A tryptophan, set in a helix among loops rich in charged side chains, is the most distinctive residue of this site. The target is a 4Fe-4S Wbl-type domain-containing protein from Nocardia terpenica, and its partner is an 89-residue minibinder. Every structure and binding change here is a computed prediction, not a measurement.

Target sequence: MPVAAGWQDRALCKDRNPAYWATESLPVGRDRDRVAAARCRGCPVLRECAAWHCRQPRTVGVVVAGIAVGTDGGHLTSAGDRARLARIAYGTQPPPILAHQLRHCAAPDCRQPMLTSDDHRKAGHPTQFRVYGALGLCSRCYQRRRYHLTKPDAPTRRRRIA

Starting binder: MRILRVRVRRLSDRTLRVTIVFEDERGRHRFRLRLGPERLTVRDARGRTVTLPAMPHALRLIRSRSRAARVAAAEFIVRRAELVFRAER

Folding the sequences together gives this model.
């Protein structure tokens, strides 16, 4: 009965007791990060593990890619945990954008793909995507509509003169 | 804690239903799990539910022919579910 082999079949932990990677098995204090890193040292799929867990909505009290993630005390996967996982998985590249994060501006003359402000920032301010404003519109289209209703000032000749 | 029973039923190639009965200092408890490819839903005997990410390593072990492996996987899942139940209070 073969199971499809993903990156998990090559992981150091695949056939071992998962309690070894439970965060409650780690020391408290300054040695915690070092011991967590040691639990995954040499894993041939460290990047794949980090990428998979970085994309999960939560990861609960487990060592992932050498990072103790989702501990007792309220934060199951903190923004800091996710950033550390992203660094392991992607290095300096921003995380990939998931389809459910994308919306399209409702303005008929725009229709550009857009992300929420938070998602845009987390993705590294990607210029191919607009930032969501309001009412289904990207920020630029929303502000333009408001300006036209209030008779906004003429556009200035800022740096685009370059 | 002590795992008393692990029952696994496959619903499809990628989904399982798992019932775990376990005992601790408060008595006997039951979790019912629905295990999919990307997430795990856990329901306790009171009807409270939590959603966890799929734990592919533990999900592989919960189906092992080895009772020790199944028990270890069940205990790991129970402890993770309890963390989420506590955090959502």
């Amino acid at each position: 009965m073969p199971v499809a082999a993903g990156w998990q079949d090559r992981a150091l932990c695949k056939d071992r007791n998962p309690a070894y990677w439970a965060t409650e098995s780690l020391p408290v204090g300054r040695d915690r990060d070092r011991v967590a890193a040691a639990r995954c040292r040499g894993c041939p799929v460290l990047r794949e593990c980090a990428a998979w867990h970085c994309r999960q909505p939560r990861t609960v009290g487990v060592v992932v890619a050498g990072i103790a993630v989702g501990t007792d005390g309220g934060h199951l996967t903190s923004a800091g945990d996710r950033a550390r996982l992203a660094r392991i998985a992607y290095g300096t590249q921003p995380p990939p954008i998931l389809a459910h994060q994308l919306r399209h501006c409702a303005a008929p003359d725009c229709r550009q793909p857009m992300l929420t402000s938070d998602d845009h920032r987390k993705a590294g301010h990607p210029t191919q995507f607009r930032v969501y404003g309001a009412l289904g519109l990207c920020s630029r289209c929303y502000q333009r509509r408001r300006y036209h209703l209030t008779k906004p000032d003429a556009p200035t000749r800022r740096r685009r003169i370059a | 804690m002590r795992i008393l029973r692990v029952r696994v039923r496959r619903l499809s190639d990628r989904t399982l239903r798992v019932t775990i009965v376990f005992e601790d200092e408060r008595g006997r408890h039951r979790f019912r799990l629905r295990l999919g490819p990307e997430r795990l839903t856990v329901r306790d005997a009171r009807g409270r539910t939590v959603t966890l990410p799929a734990m592919p390593h533990a999900l592989r072990l919960i189906r092992s022919r080895s009772r020790a492996a199944r028990v270890a996987a069940a205990e790991f899942i129970v402890r993770r579910a309890e963390l989420v139940f506590r955090a959502e209070r």

Each mutant is built on the incumbent, the best design so far.

## Mutant 1: Ala72

The edit is leucine in place of Ala72, a residue of the binder's second helix that grazes target Asn17 and Pro18. If it is made, the binder is predicted to bind far worse. No reliable pose emerges, perhaps because leucine needs more room than this spot offers.

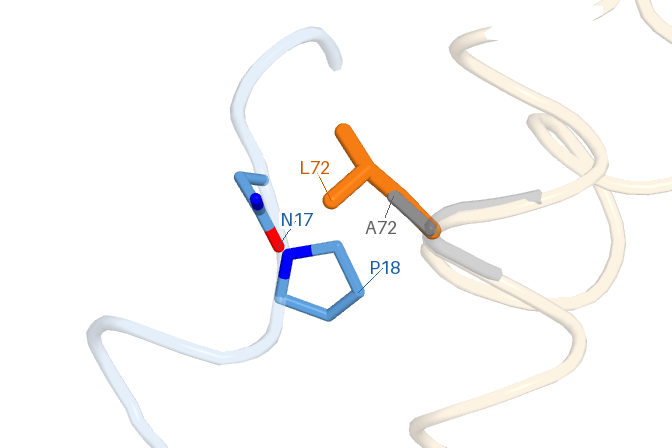
Leucine (orange) in place of Ala72 (gray), overlaid on the incumbent's pose beside target Asn17 and Pro18 (blue). Throughout, dashed lines are the polar contacts of just the one model drawn; the discussion ignores those that don't recur across predictions.

## Mutant 2: Pro53, His57, Arg80

The binder takes aspartate in place of Pro53, arginine in place of His57 and asparagine in place of Arg80. Pro53 rests on target Gln56 and Arg58, and His57 hydrogen-bonds to the backbone of target Cys13 and Arg16. Arg80 forms a salt bridge with target Glu24. With these edits, predicted binding comes out far weaker than the incumbent's. The pose is uncertain, and no single edit can be blamed.

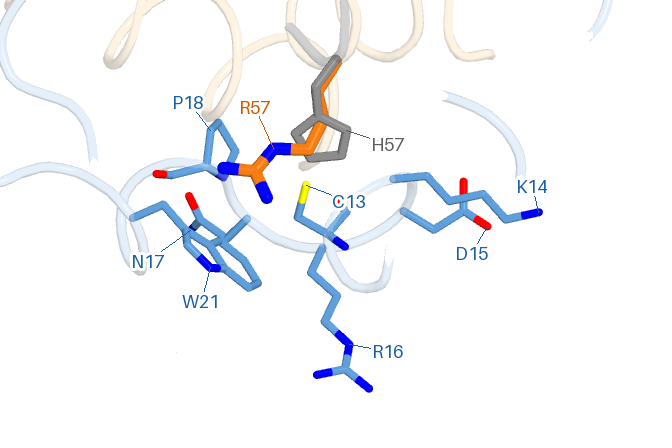
Arginine in place of His57, overlaid on the incumbent's pose near target Cys13 through Pro18 and Trp21.

## Mutant 3: Arg80

Lysine goes in place of binder Arg80, which pairs with target Glu24 and both touches target Val60 and hydrogen-bonds to its backbone. The computed verdict is strongly unfavorable, with no dependable pose. Lysine keeps the charge, so arginine's broad, multiply hydrogen-bonding tip probably matters.

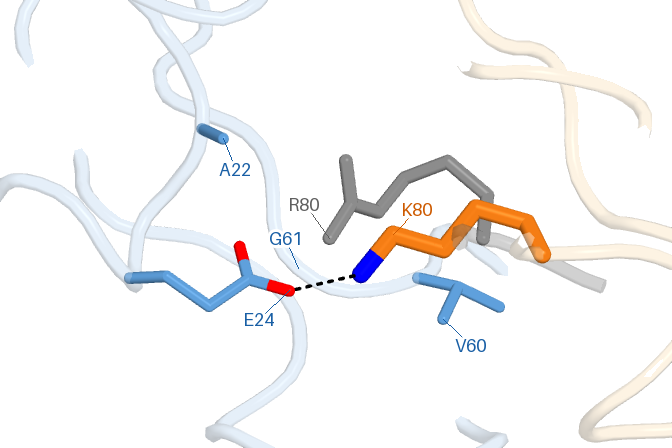
Lysine in place of Arg80, with target Ala22, Glu24, Val60 and Gly61.

## Mutant 4: Glu38

Arginine goes in place of Glu38, a binder loop residue that brushes target Gln56. If this charge is reversed, the binder is expected to bind far worse. It cannot be placed reliably, and the faint original contact does not explain why.

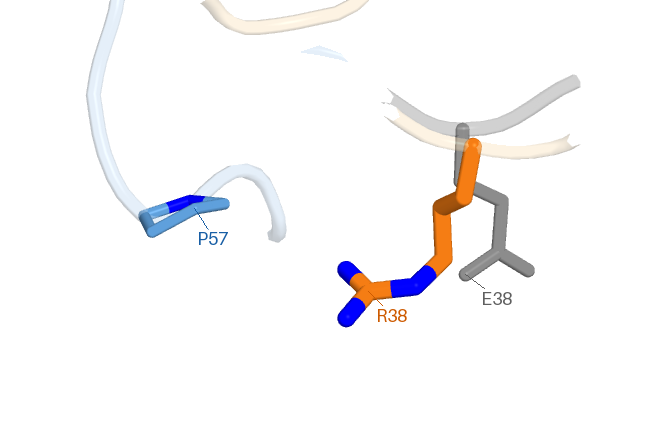
Arginine in place of Glu38, overlaid on the incumbent's pose near target Pro57.

## Mutant 5: Arg86

The binder's second helix takes tyrosine in place of Arg86, which has no lasting target contact. With tyrosine, modelled binding comes out far weaker than the incumbent's. No convincing complex forms, for reasons the contacts leave open.

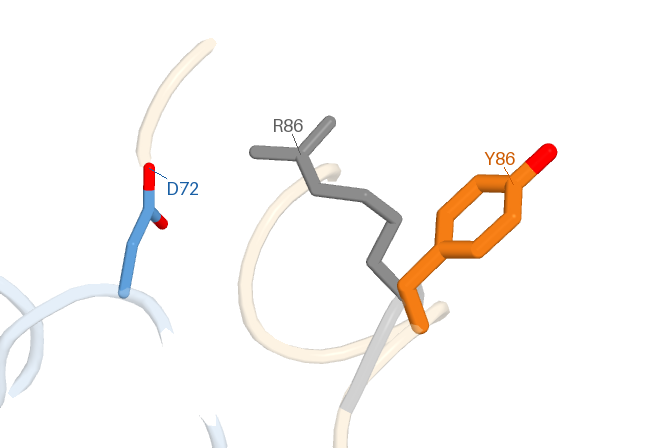
Tyrosine in place of Arg86, overlaid on the incumbent's pose near target Asp72.

## Mutant 6: Ala87

Leucine goes in place of the neighboring binder residue, Ala87, which just reaches target Leu76. The predicted verdict is strongly unfavorable. The pose is unresolved, and the larger side chain may crowd the target loop.

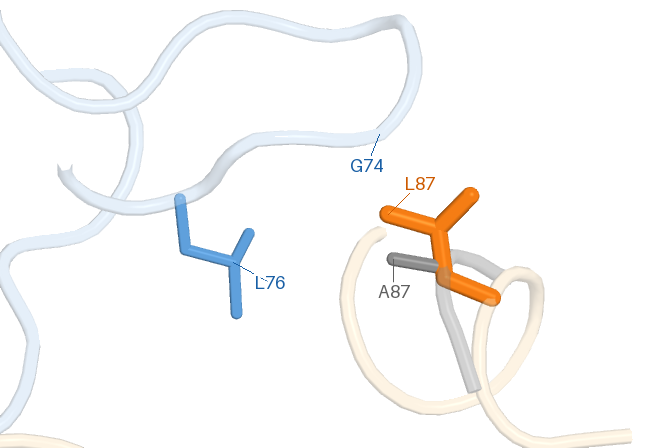
Leucine in place of Ala87, overlaid on the incumbent's pose near target Gly74 and Leu76.

## Mutant 7: Leu61

The binder's first helix takes phenylalanine in place of Leu61, which leans on target Pro18. If this edit is made, the binder is predicted to bind far better, and the mutant becomes the incumbent.

Phe61 lies along target Asp15, Arg16, Asn17 and Pro18, and its flat ring plausibly covers this stretch more fully than leucine can. Elsewhere, binder Pro53 and Met55 reach target His53 and binder Pro56 reaches target Trp7, while binder Arg80 loses its hydrogen bond to target Val60.

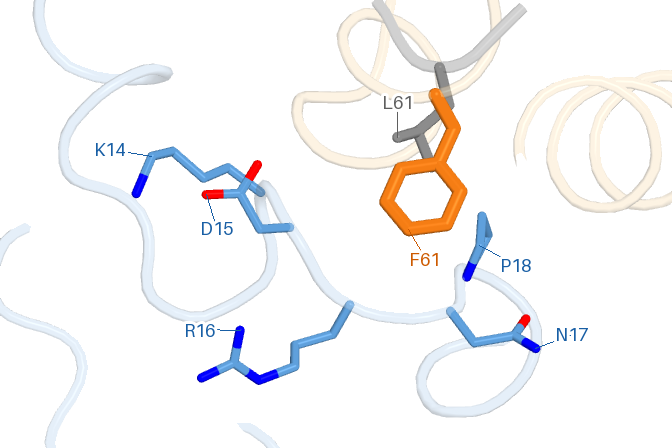
Phenylalanine in place of Leu61, with target Lys14 through Pro18.

## Mutant 8: Pro56

Serine goes in place of Pro56, which nestles the binder's first helix against target Trp7, Gln8, Ala11, Cys13 and Lys14. With serine, computed binding comes out far weaker than the incumbent's. Ser56 keeps only target Gln8, and binder Met55 leaves target His53. Proline's rigid, nonpolar ring probably fills space that serine leaves open.

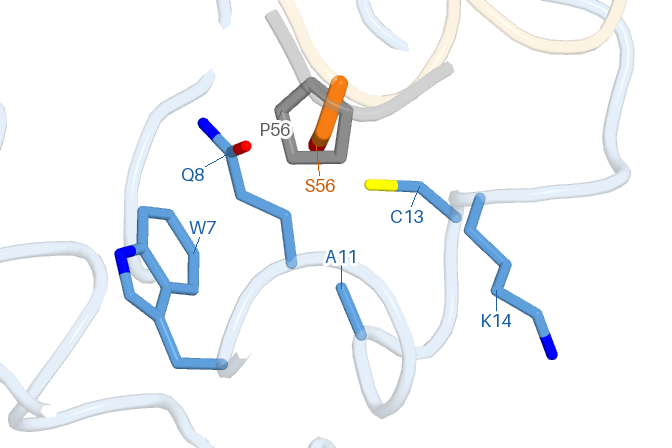
Serine in place of Pro56, with target Trp7, Gln8, Ala11, Cys13 and Lys14.

## Mutant 9: Arg14, Phe76, Arg80

The binder takes lysine in place of Arg14, methionine in place of Phe76 and tryptophan in place of Arg80. Arg14 touches target Pro2, Phe76 covers target Pro18, Ala22 and Val62, and Arg80 engages target Glu24, Val60 and Gly61. Taken together, the modelled verdict is strongly unfavorable, without a trustworthy pose. Losing Arg80 could suffice, given the earlier lysine result, but the edits are not separated.

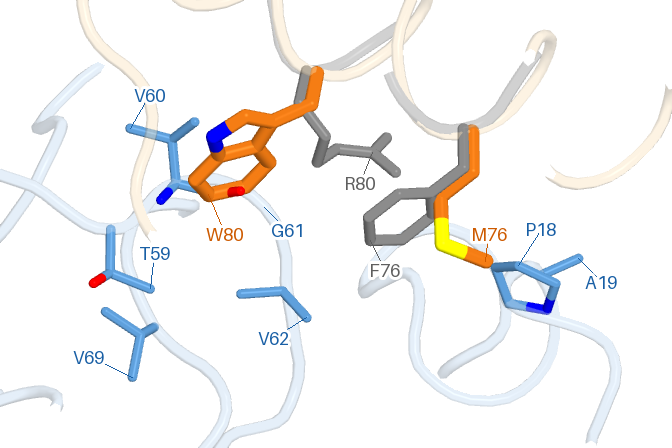
Tryptophan in place of Arg80 and methionine in place of Phe76, overlaid on the incumbent's pose near target Pro18, Val60 and Val62.

## Mutant 10: Leu52

The binder's fifth strand takes phenylalanine in place of Leu52, which lies against target Arg58. If the ring is added, the binder is expected to bind worse. Phe52 touches target Arg58 and Val60, but binder Arg80 and Val84 both lose that valine, and binder Glu88 loses its salt bridge to that arginine. The ring seems to compete with the second helix.

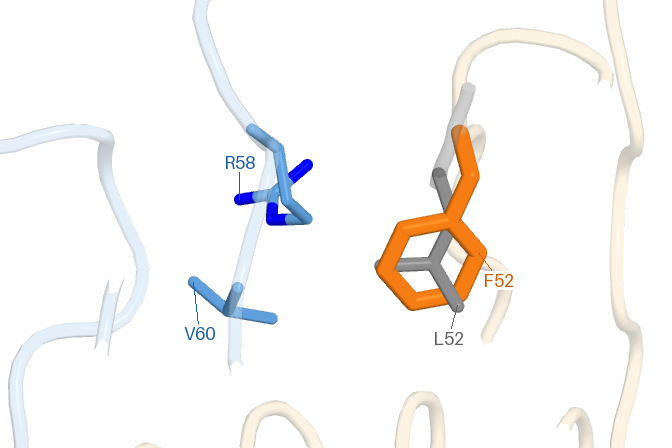
Phenylalanine in place of Leu52, with target Arg58 and Val60.

## Mutant 11: Ala72

Glycine goes in place of binder Ala72, which skims target Asn17 and Pro18. With glycine, predicted binding comes out far weaker than the incumbent's. Only a faint touch on target Pro18 remains, although binder Arg80 regains its hydrogen bond to target Val60. Glycine may loosen the helix where leucine crowds it, leaving alanine as a good balance.

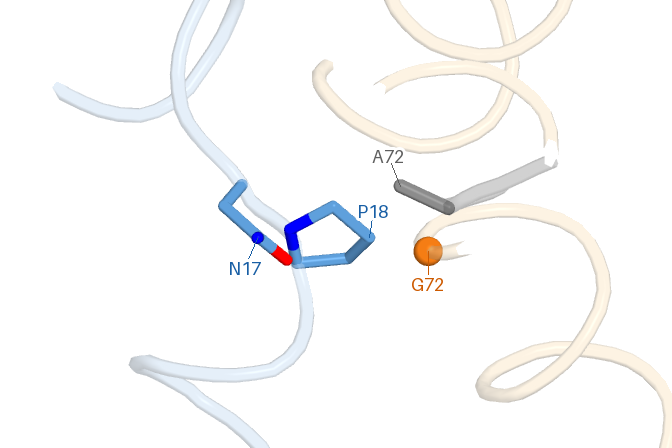
Glycine in place of Ala72, with target Asn17 and Pro18.

## Mutant 12: Arg39

The binder's fourth strand takes phenylalanine in place of Arg39, which makes glancing contact with target Arg55, Gln56 and Pro57. The computed verdict is favorable, and this mutant becomes the incumbent.

Phe39 settles against target Trp52 and Gln56. Binder Glu88 gains target Leu76, while binder Pro56 loses target Trp7. An aromatic partner probably suits the tryptophan, and removing a positive charge near target Arg55 may also help.

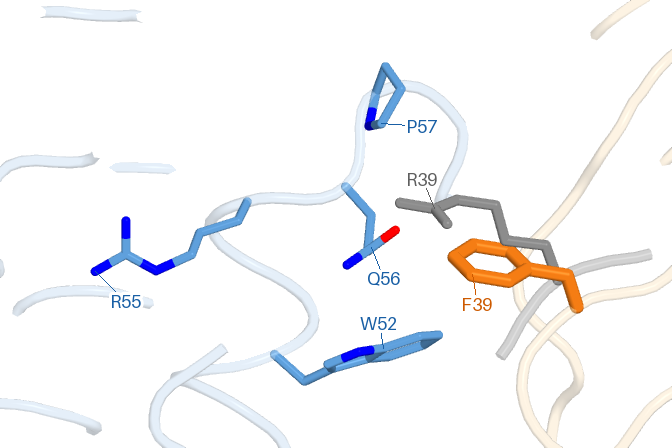
Phenylalanine in place of Arg39, with target Trp52, Arg55, Gln56 and Pro57.

## Mutant 13: Leu52

Glutamate goes in place of binder Leu52, which rests against target Arg58. If this edit is made, the binder is predicted to bind far worse. Despite its opposite charge, Glu52 hardly meets the arginine. Binder Pro53 loses target Thr59, and binder Ala87 and Glu88 lose target Leu76. Read alongside phenylalanine, this suggests a need for moderate nonpolar bulk.

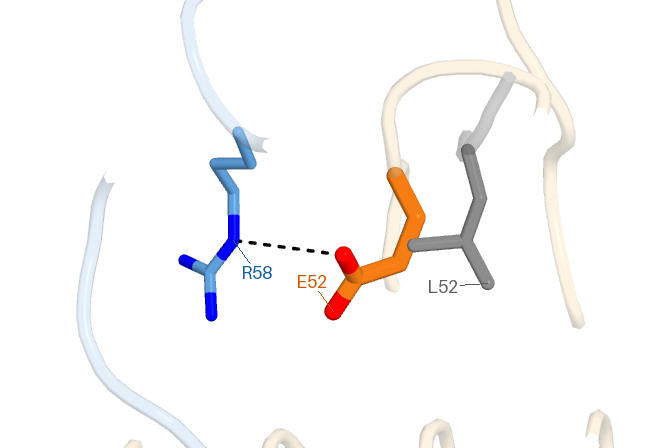
Glutamate in place of Leu52, with target Arg58.

## Mutant 14: Pro53

Aspartate goes in place of binder Pro53, which now touches target Trp52, His53, Gln56, Arg58 and Thr59. With this edit alone, modelled binding comes out far weaker than the incumbent's.

Asp53 hydrogen-bonds to target Arg58 and Thr59, and binder Arg60 pairs with target Asp9. However, the pose shifts, and binder Phe39, Leu52 and Met55 lose target Trp52, Arg58 and His53, respectively. The new polar bonds apparently cannot repay the lost packing.

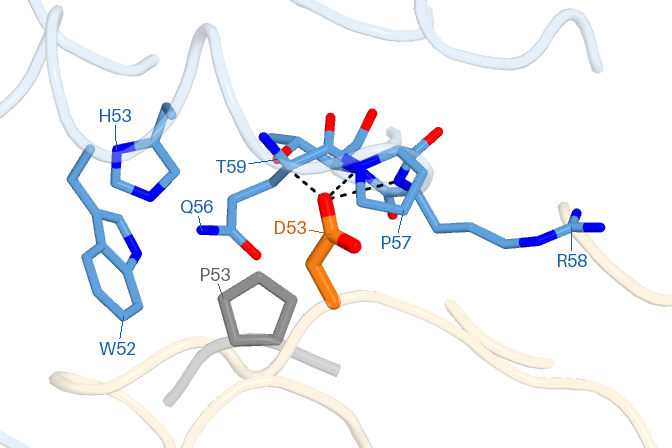
Aspartate in place of Pro53, with target Trp52, His53 and Gln56 through Thr59.

## Mutant 15: Val8, Leu16, Leu59

The binder takes threonine in place of Val8 and phenylalanine in place of Leu16, in its first two strands, and tyrosine in place of Leu59, in its first helix. None of the old residues steadily touches the target. The predicted verdict is favorable, and all three edits are kept.

The new residues also lack steady target contact, but binder Arg14 gains a salt bridge with target Asp9, and binder Glu88 now lies against target Arg58. A subtle adjustment of the fold may be responsible, though no one edit can be credited.

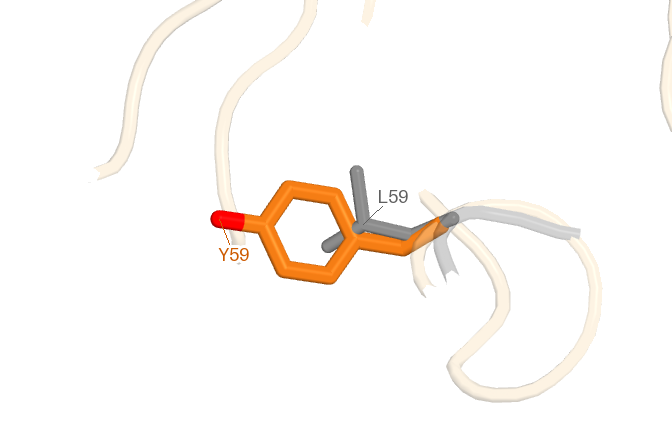
Tyrosine in place of Leu59, with no target residue near enough to show.

## The resulting design

The best design overall is mutant 15, predicted to bind far better than the start. It carries Thr8, Phe16, Phe39, Tyr59 and Phe61.

Final binder: MRILRVRTRRLSDRTFRVTIVFEDERGRHRFRLRLGPEFLTVRDARGRTVTLPAMPHAYRFIRSRSRAARVAAAEFIVRRAELVFRAER

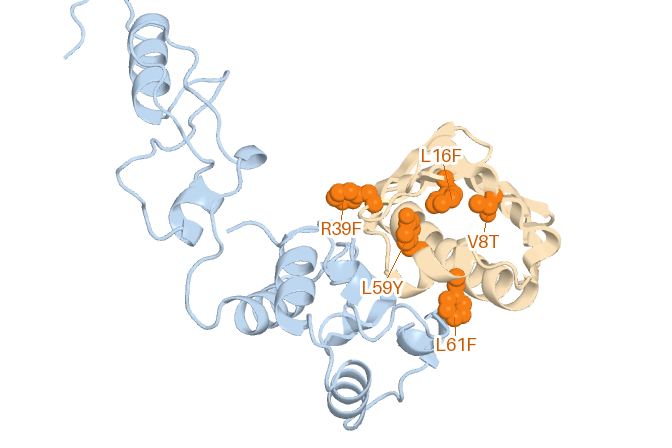
The final complex, with the target pale blue, the binder pale orange and side chains that differ from the start as orange spheres.

The predictions favor aromatic rings on two target patches: binder Phe61 and Phe76 around target Pro18, and binder Phe39 against target Trp52. They favor compact nonpolar packing from binder Leu52 and Pro53 near target Arg58, and from binder Pro56 near target Cys13. Binder position 80 is best left as arginine, which reaches both target Glu24 and the target backbone. Binder His57, Phe76 and Glu88 also sit in the interface, though none is tested alone.

The predictions disfavor leucine at binder positions 72 and 87, glycine at 72, acids at 52 and 53, phenylalanine at 52 and serine at 56. Even peripheral edits, such as arginine at 38 or tyrosine at 86, can be costly. A new contact appears worthwhile when most of the surrounding packing survives it.